Side-chain changes in an antibody Fv designed against a DUF2750 domain-containing protein

A loop glutamine stood out at the modelled binding site on this gammaproteobacterial DUF2750 domain-containing protein, because both antibody chains converged on it. All structures and outcomes here were computed by a predictive model rather than measured in an assay.

Target sequence: MSVEIIGDREFITSVQGQDGVWVLMAGQSLYALPAEGGRALPVWSSAEKAEVFAENLNQRGLSPVFVPMSNFLGADWLGSSSLQIVDVLASPRYGQESLTYTADELRAKLKT

Starting Fv sequence: VH: EVQLLESGGGLVQPGGSLRLSCAASGFTFSDSGLSWVRQAPGKGLEWVSAIIIPLGLEYYADSVKGRFTISRDNSKNTLYLQMNSLRAEDTAVYYCAKDDGNDAYWGQGTLVTVSS VL: DIQMTQSPSSLSASVGDRVTITCRASQSVSYALNWYQQKPGKAPKLLIYAADDLKSGVPSRFSGSGSGTDFTLTISSLQPEDFATYYCQQNYNQRSRTFGQGTKVEIK

Modelled complex:
Amino acid sequence: MSVEIIGDREFITSVQGQDGVWVLMAGQSLYALPAEGGRALPVWSSAEKAEVFAENLNQRGLSPVFVPMSNFLGADWLGSSSLQIVDVLASPRYGQESLTYTADELRAKLKT
Amino acid sequence: EVQLLESGGGLVQPGGSLRLSCAASGFTFSDSGLSWVRQAPGKGLEWVSAIIIPLGLEYYADSVKGRFTISRDNSKNTLYLQMNSLRAEDTAVYYCAKDDGNDAYWGQGTLVTVSS
Amino acid sequence: DIQMTQSPSSLSASVGDRVTITCRASQSVSYALNWYQQKPGKAPKLLIYAADDLKSGVPSRFSGSGSGTDFTLTISSLQPEDFATYYCQQNYNQRSRTFGQGTKVEIK
């Protein structure tokens, strides 16, 4: 069994259990990375993981924000045409390769 | 250039209603969270409500919960604050504000006066 | 809600003085702390974001420090245009973006 498959189940189970994901924001601005065709959105299974990631960034003043699953899967987030979220990074660790989903893949997995 | 312009303030009796508007320009409106902040005459700043985008969530100060509703119309680039069951202590200048994390923008405010 | 307490509530100072204003949060807000300046009849103006980062165009005599629960705004040499009311605001908790009660800086 690959590391990605094991990490996939741990992330999915965690965010389903808490019924949502954590993101980082600076003020009212979402922390996101550029990606081909849109943005890559890092999300975390806990506020602590998000804070540890943020501690390694040059940008300060970031705070973890909980997004309920119904909002995250909806038109304001993964379904948003204006945000253009194409990829989701699952509980990334600074300086390491991240478990990544396309927005469509993640939406499909979280609906089950 | 980011611009925020409030309107809809005025004199209203206790128990009455008003709807405030904030016309926005100079940024992608549908991607930005916005807040209402008020300041009673001679008093400090009080956060009232925010709409957090992309969260799609609305938050309210305890003093206004159940009476005020924040909303937006992306087609008009306009933020609203529907104020119901107004009280004398709601008398204030109401500001529309945007906090980008490294910058902040405010309108010039609109005065709401609640008196009998 | 995270309560923000500023100290002092007001102060009198002369041009050229070093002015220090403190802000205490009831729980950690990390670096998510803004400082605003407000003059009568005007909207607030951002001075400092992320606790210690100077907004573009703000004079270098303004500085911020601190993290967690204790924060300081310093004006190294007070100028005539600096007589105003100053507010801290935490933006760590998106559910309640509270302000301190303000500090009025007056001419002595």

Numbering is sequential along each chain; H: and L: mark heavy- and light-chain residues, and unprefixed residues belong to the target. The glutamine, Gln28, lay among hydrogen-bonding heavy-chain residues, while the light chain reached Glu51 and the stretch from Arg60 to Val65. Each variant was compared with the parent sequence, the best design up to that point.

The first variant combined H:S35H and H:G101S. H:Ser35 in CDR-H1 had hydrogen-bonded to Gln28, and H:Gly101 in CDR-H3 had grazed Ala26 and Gly27. The pair made for a far worse predicted binder, with no reliable placement on the target. Histidine may have crowded Gln28, although the changes were not separated.

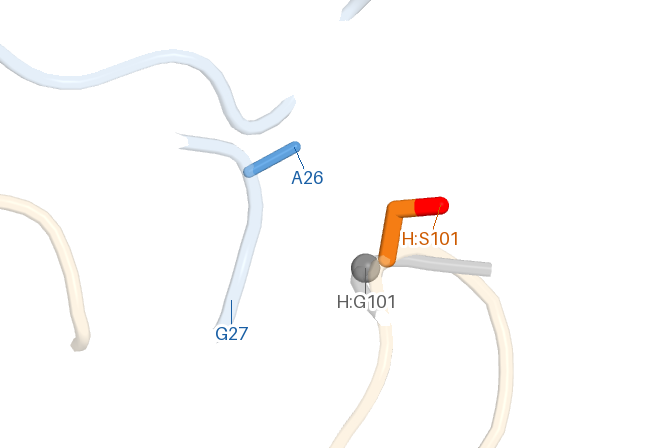
H:G101S beside Ala26 and Gly27, with the old side chain in gray, the new one in orange and target residues in blue. Here and below, any dashes link polar atoms that lie close in one sampled model; only those that persist from model to model count as bonds in the text.

L:Q94H replaced a CDR-L3 glutamine that hydrogen-bonded to the Gly27 backbone and rested against Val65. The computed verdict was greatly reduced binding, and no dependable complex emerged. In these surroundings, the shorter, stiffer histidine perhaps could not reproduce the backbone bond.

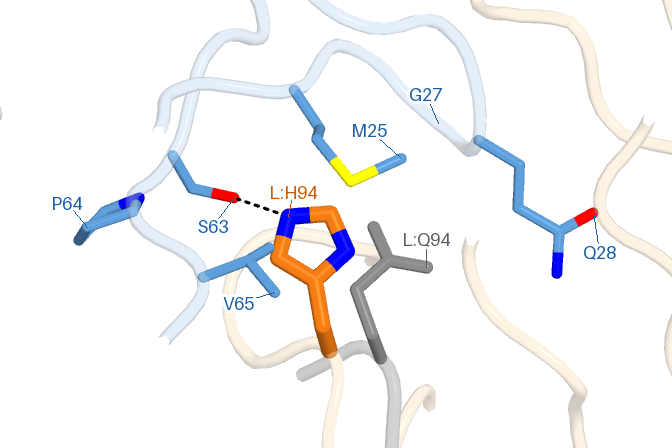
L:Q94H with Met25, Gly27, Gln28 and Ser63 to Val65.

H:G33L and H:G101R replaced glycines that brushed Gln28 and the Ala26–Gly27 pair, respectively. In the model, they appeared to compromise binding. H:Leu33 lay against Gln28, H:Arg101 found no steady partner, and the antibody shifted. Contacts formed with Met25, Phe66 and Arg60, but H:Leu34 and H:Ser35 lost their bonds to Gln28, and H:Asp31 its salt bridge to Arg39. The added bulk probably displaced CDR-H1.

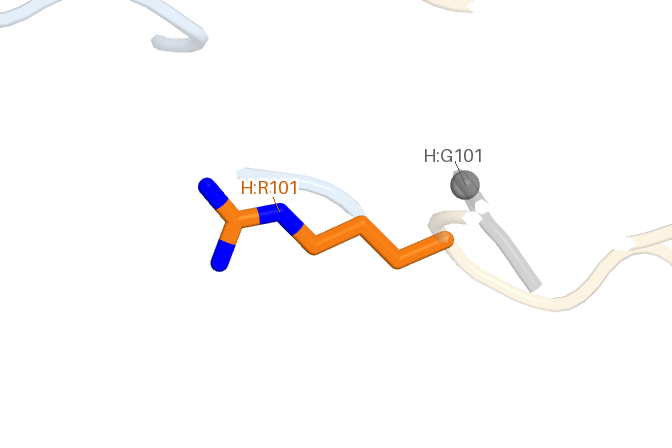
H:G101R, with the old binder superimposed on the new pose and no target residue close enough to draw.

H:G33M and H:A50E enlarged two residues at the edge of Gln28, the second in CDR-H2. The predicted outcome was a large loss of binding, with no credible docking. Either long side chain might have overfilled the space around the glutamine.

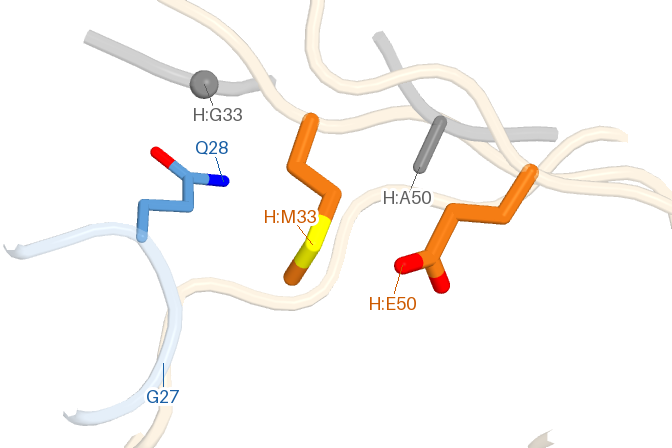
H:G33M and H:A50E near Gly27 and Gln28.

H:I53A shortened a residue that skimmed Met25 and Gln28, while H:D100K reversed a charge in light contact with Ala26 and Ser29. Following these changes, the complex showed severely impaired predicted binding and no settled arrangement. Such faint original contacts did not explain the loss.

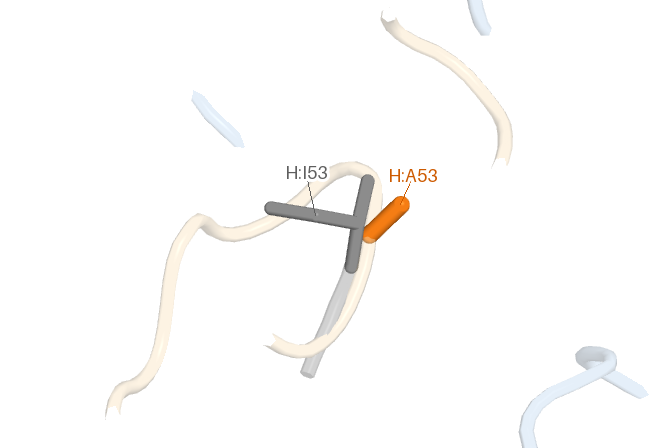
H:I53A, with the variant superimposed on the earlier pose and no target residue close enough to draw.

L:Y92E removed a CDR-L3 tyrosine that hydrogen-bonded to Glu51, made a backbone bond with Ser63, and lay across Ser63 and Pro64. It made for a much worse predicted binder that could not be reliably positioned. Glutamate offered no ring to cover the proline and probably repelled Glu51.

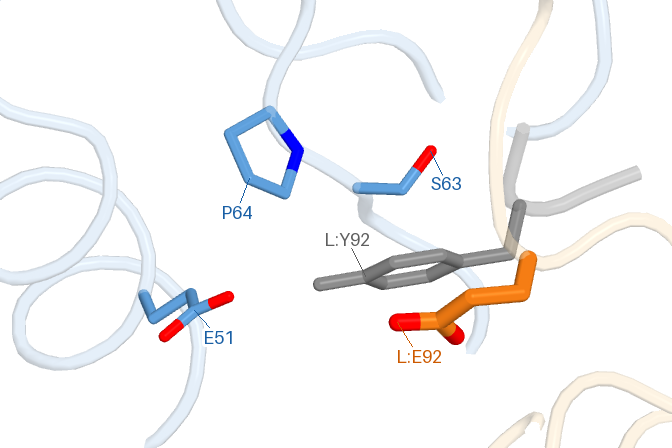
L:Y92E with Glu51, Ser63 and Pro64.

L:Q94L returned to the glutamine contacting Gly27 and Val65. The modelled verdict was sharply reduced binding, without a well-defined complex. Leucine could suit Val65, but its side chain cannot hydrogen-bond, suggesting that a polar contact mattered here.

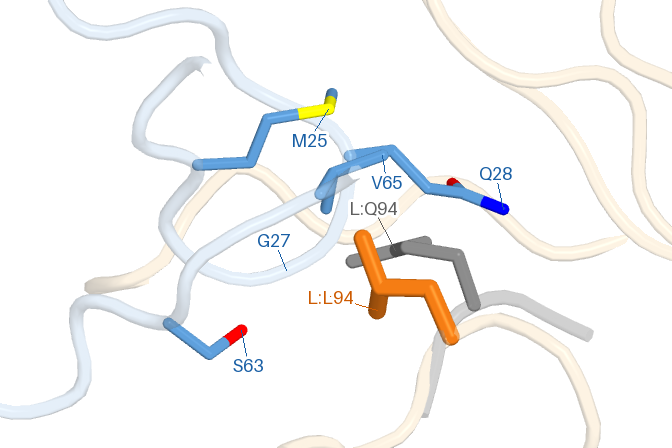
L:Q94L with Met25, Gly27, Gln28, Ser63 and Val65.

H:I52L altered a CDR-H2 residue that only grazed Met25, and L:S30R replaced a CDR-L1 serine with no steady target contact. Together they appeared to boost predicted binding, and this variant became the parent sequence. H:Leu52 settled against Met25, while L:Arg30 lay along Glu51 and formed a salt bridge with Glu55; L:Ala32 lost its contact with Gly61. Closer hydrophobic fit and a positive charge beside the acidic helix were both plausible contributors.

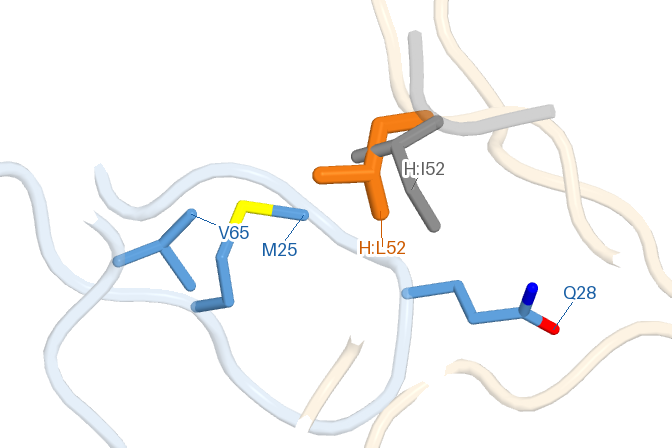
H:I52L with Met25, Gln28 and Val65.

H:S32N changed a serine lacking a stable partner, and H:L52F enlarged the leucine against Met25. The computed outcome was a loss of binding. H:Phe52 reached both Met25 and Val65, H:Asn32 brushed Gln28 and Ser29, and H:Asp31 met Leu83. These added contacts left the decline unexplained.

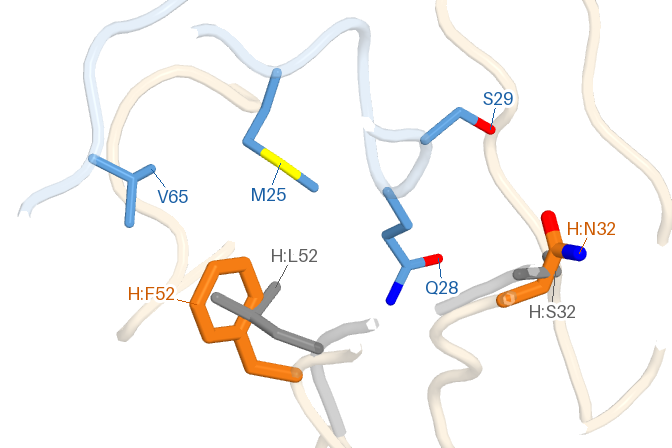
H:L52F and H:S32N with Met25, Gln28, Ser29 and Val65.

H:D99S was paired with L:D52A. H:Asp99 had rested on Gly27 and shared a backbone-to-backbone hydrogen bond with Gln28, and L:Asp52 in CDR-L2 had formed a salt bridge with Arg60. The complex showed heavily impaired predicted binding and no trustworthy geometry. Alanine could not retain the salt bridge, and serine may have altered the shape of CDR-H3.

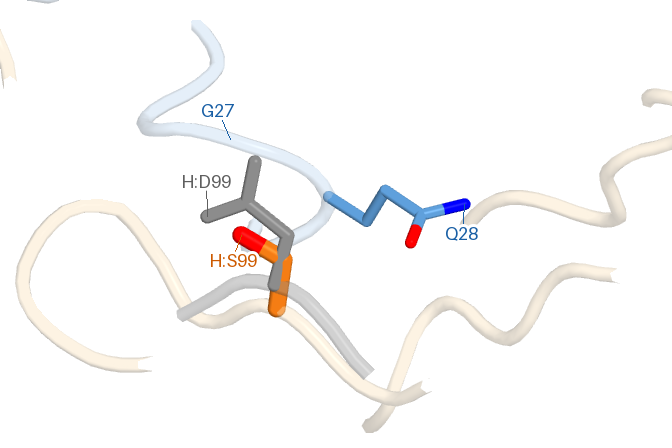
H:D99S near Gly27 and Gln28, with the variant superimposed on the earlier pose.

H:G33S and L:Y92M changed the glycine beside Gln28 and the tyrosine spanning Glu51, Ser63 and Pro64. They made for a far worse predicted binder, whose orientation remained uncertain. Methionine lacked both the ring and the hydroxyl of tyrosine, though the serine could also have contributed.

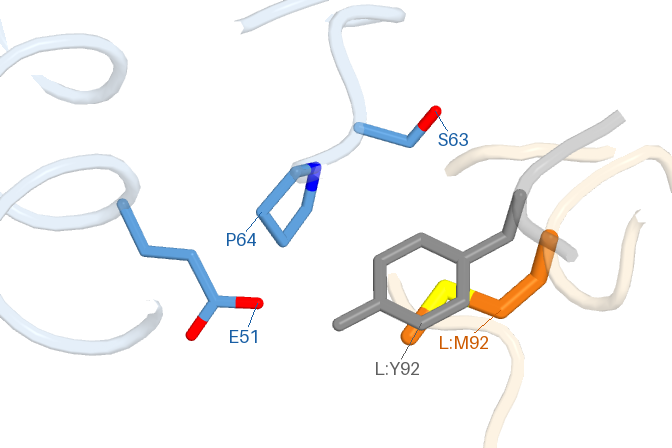
L:Y92M near Glu51, Ser63 and Pro64, with the variant superimposed on the earlier pose.

H:G101N added a side chain where glycine had skimmed Ala26 and Gly27. The predicted verdict was essentially unchanged binding, so the parent sequence was retained. H:Asn101 leaned on Ala26 and Gln59 and hydrogen-bonded to the latter, and H:Leu57 reached Asn71. The position evidently had room, but the new contacts brought no clear benefit.

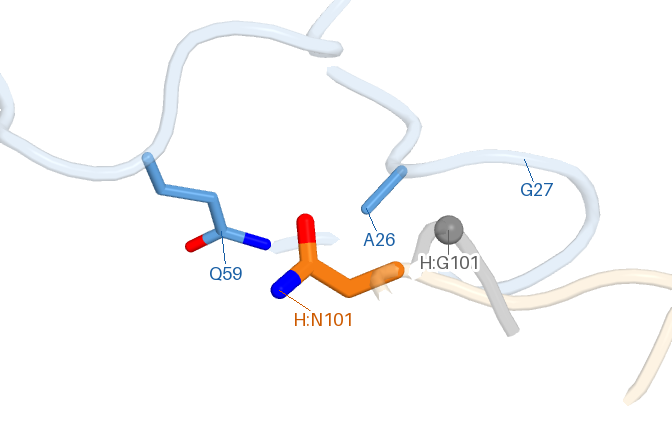
H:G101N with Ala26, Gly27 and Gln59.

H:D99F and H:D100I replaced the aspartate contacting Gly27 and Gln28 and its neighbor bordering Ala26 and Ser29. In the model, they appeared to compromise binding severely, leaving no consistent complex. Bulky hydrophobic residues may have distorted CDR-H3 where its backbone met the target loop.

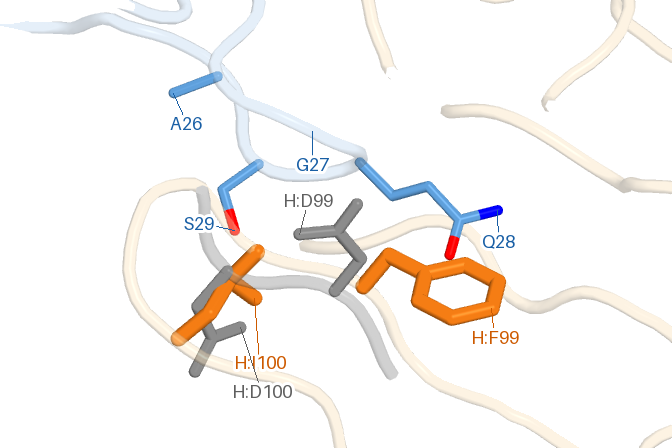
H:D99F and H:D100I with Ala26, Gly27, Gln28 and Ser29.

L:Y92D again replaced the tyrosine bonded to Glu51 and covering Ser63 and Pro64. The predicted outcome was a large loss of binding, with no reliable docking. Like glutamate, aspartate brought negative charge near Glu51, but the missing phenolic ring was the feature shared by every replacement here.

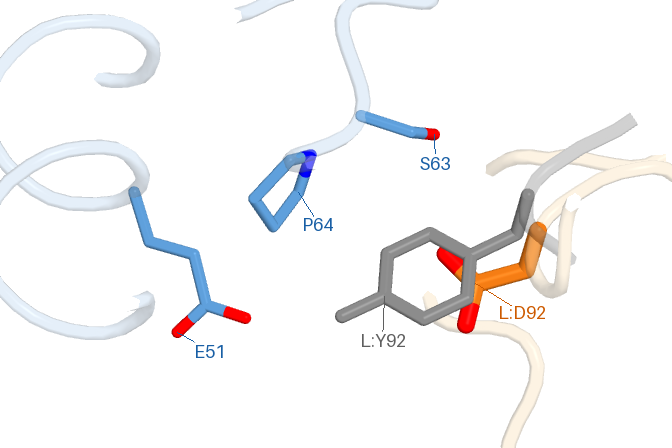
L:Y92D with Glu51, Ser63 and Pro64.

L:Q94H was next combined with L:R97L, changing the glutamine at Gly27 and Val65 and an arginine lying against Gln28. The complex showed improved predicted binding, and both changes entered the parent sequence. L:His94 contacted Met25 and Val65 and hydrogen-bonded to Ser63, while L:Leu97 only brushed Gln28. L:Asn91 gained a backbone bond with Ser63, and H:Asp31 met Leu83. Histidine alone had fared badly, so its setting seemed to matter: the smaller L:Leu97 may have given it room, although the parent had also acquired H:I52L and L:S30R since then.

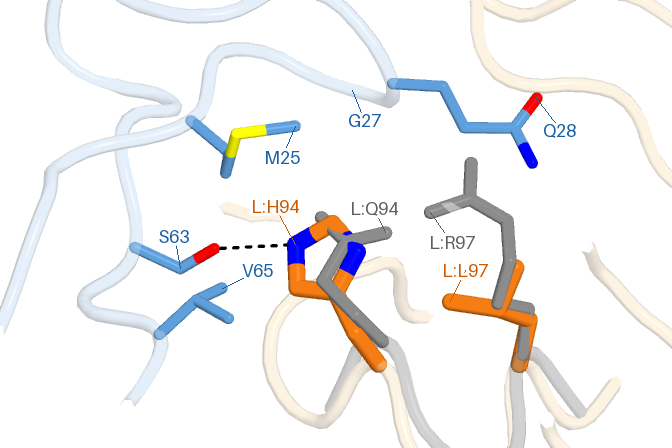
L:Q94H and L:R97L with Met25, Gly27, Gln28, Ser63 and Val65.

H:G33H placed a ring where glycine had grazed Gln28. It made for a much worse predicted binder, with no dependable placement. This single change, together with the earlier leucine, methionine and serine variants, suggested that the position had little room or needed glycine's backbone flexibility.

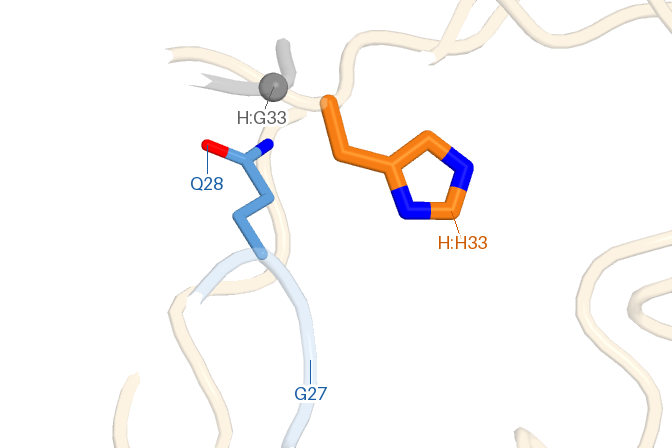
H:G33H beside Gly27 and Gln28.

H:P54F replaced a CDR-H2 proline that, in this parent, only skimmed Asp76. The computed verdict was improved binding, and the change was carried forward. H:Phe54 nestled against Met25, Leu30 and Trp77, H:Asp100 gained a backbone bond with Ser29, and L:Ala32 regained Gly61. The aromatic ring probably covered a hydrophobic patch that proline had left exposed.

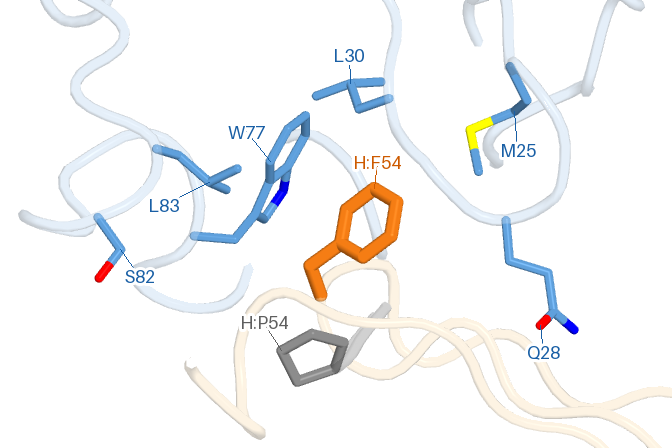
H:P54F with Met25, Leu30, Trp77 and neighboring target residues.

H:S35R lengthened the serine that hydrogen-bonded to Gln28. In the model, it appeared to compromise binding. H:Arg35 still bonded to Gln28 and also pressed against it, and contacts formed between H:Leu34 and Gln28, H:Ser30 and Ser82, and L:His94 and Gly27. However, H:Asp99 lost a backbone bond and close contact with Gln28, and L:Ala32 left Gly61. The larger residue probably disturbed CDR-H3's hold on the glutamine.

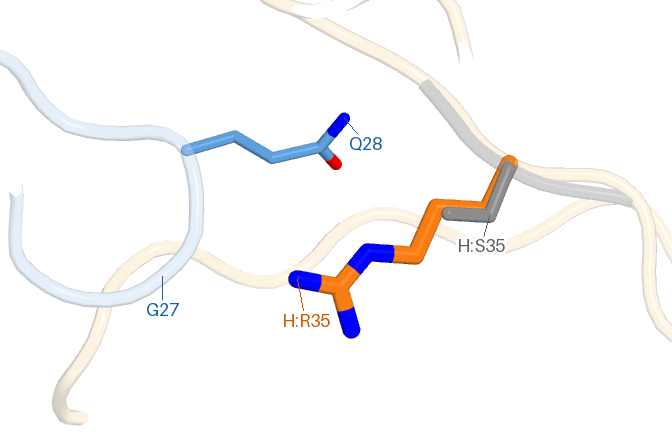
H:S35R beside Gly27 and Gln28.

The best design overall therefore carried H:I52L, H:P54F, L:S30R, L:Q94H and L:R97L. Its interface was modelled with confidence, and its predicted binding was far better than that of the starting design.

Final Fv sequence: VH: EVQLLESGGGLVQPGGSLRLSCAASGFTFSDSGLSWVRQAPGKGLEWVSAILIFLGLEYYADSVKGRFTISRDNSKNTLYLQMNSLRAEDTAVYYCAKDDGNDAYWGQGTLVTVSS VL: DIQMTQSPSSLSASVGDRVTITCRASQSVRYALNWYQQKPGKAPKLLIYAADDLKSGVPSRFSGSGSGTDFTLTISSLQPEDFATYYCQQNYNHRSLTFGQGTKVEIK

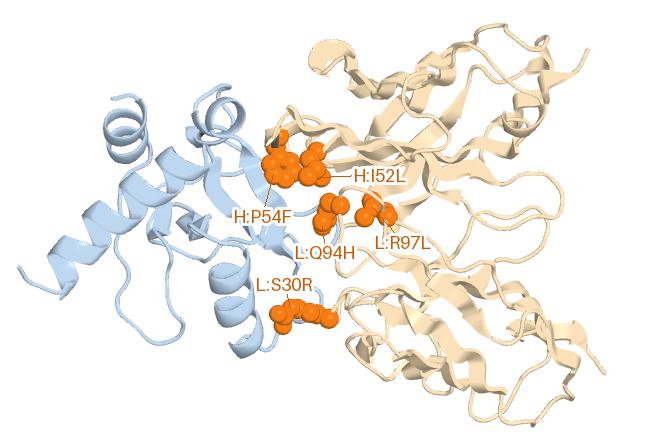
The final complex, with the target in pale blue, the binder in pale orange and changed side chains as orange spheres.

The predictions favored a compact, polar setting for Gln28, with glycine at H:33, serine at H:35 and the aspartates at H:99 and H:100 retained. Larger hydrophobic residues suited the patch formed by Met25, Leu30 and Trp77, with the clearest evidence for phenylalanine at H:54, alongside leucine at H:52. On the light chain, the favored design offered arginine at L:30 to Glu51 and Glu55, aspartate at L:52 to Arg60, and tyrosine at L:92 to Glu51, Ser63 and Pro64. Position L:94 appeared to need a hydrogen-bonding side chain, with histidine favored only in the later background containing L:Leu97. The predictions argued against crowding Gln28 from CDR-H1, replacing L:Tyr92 with an acid, or assuming that extra contacts alone would improve binding.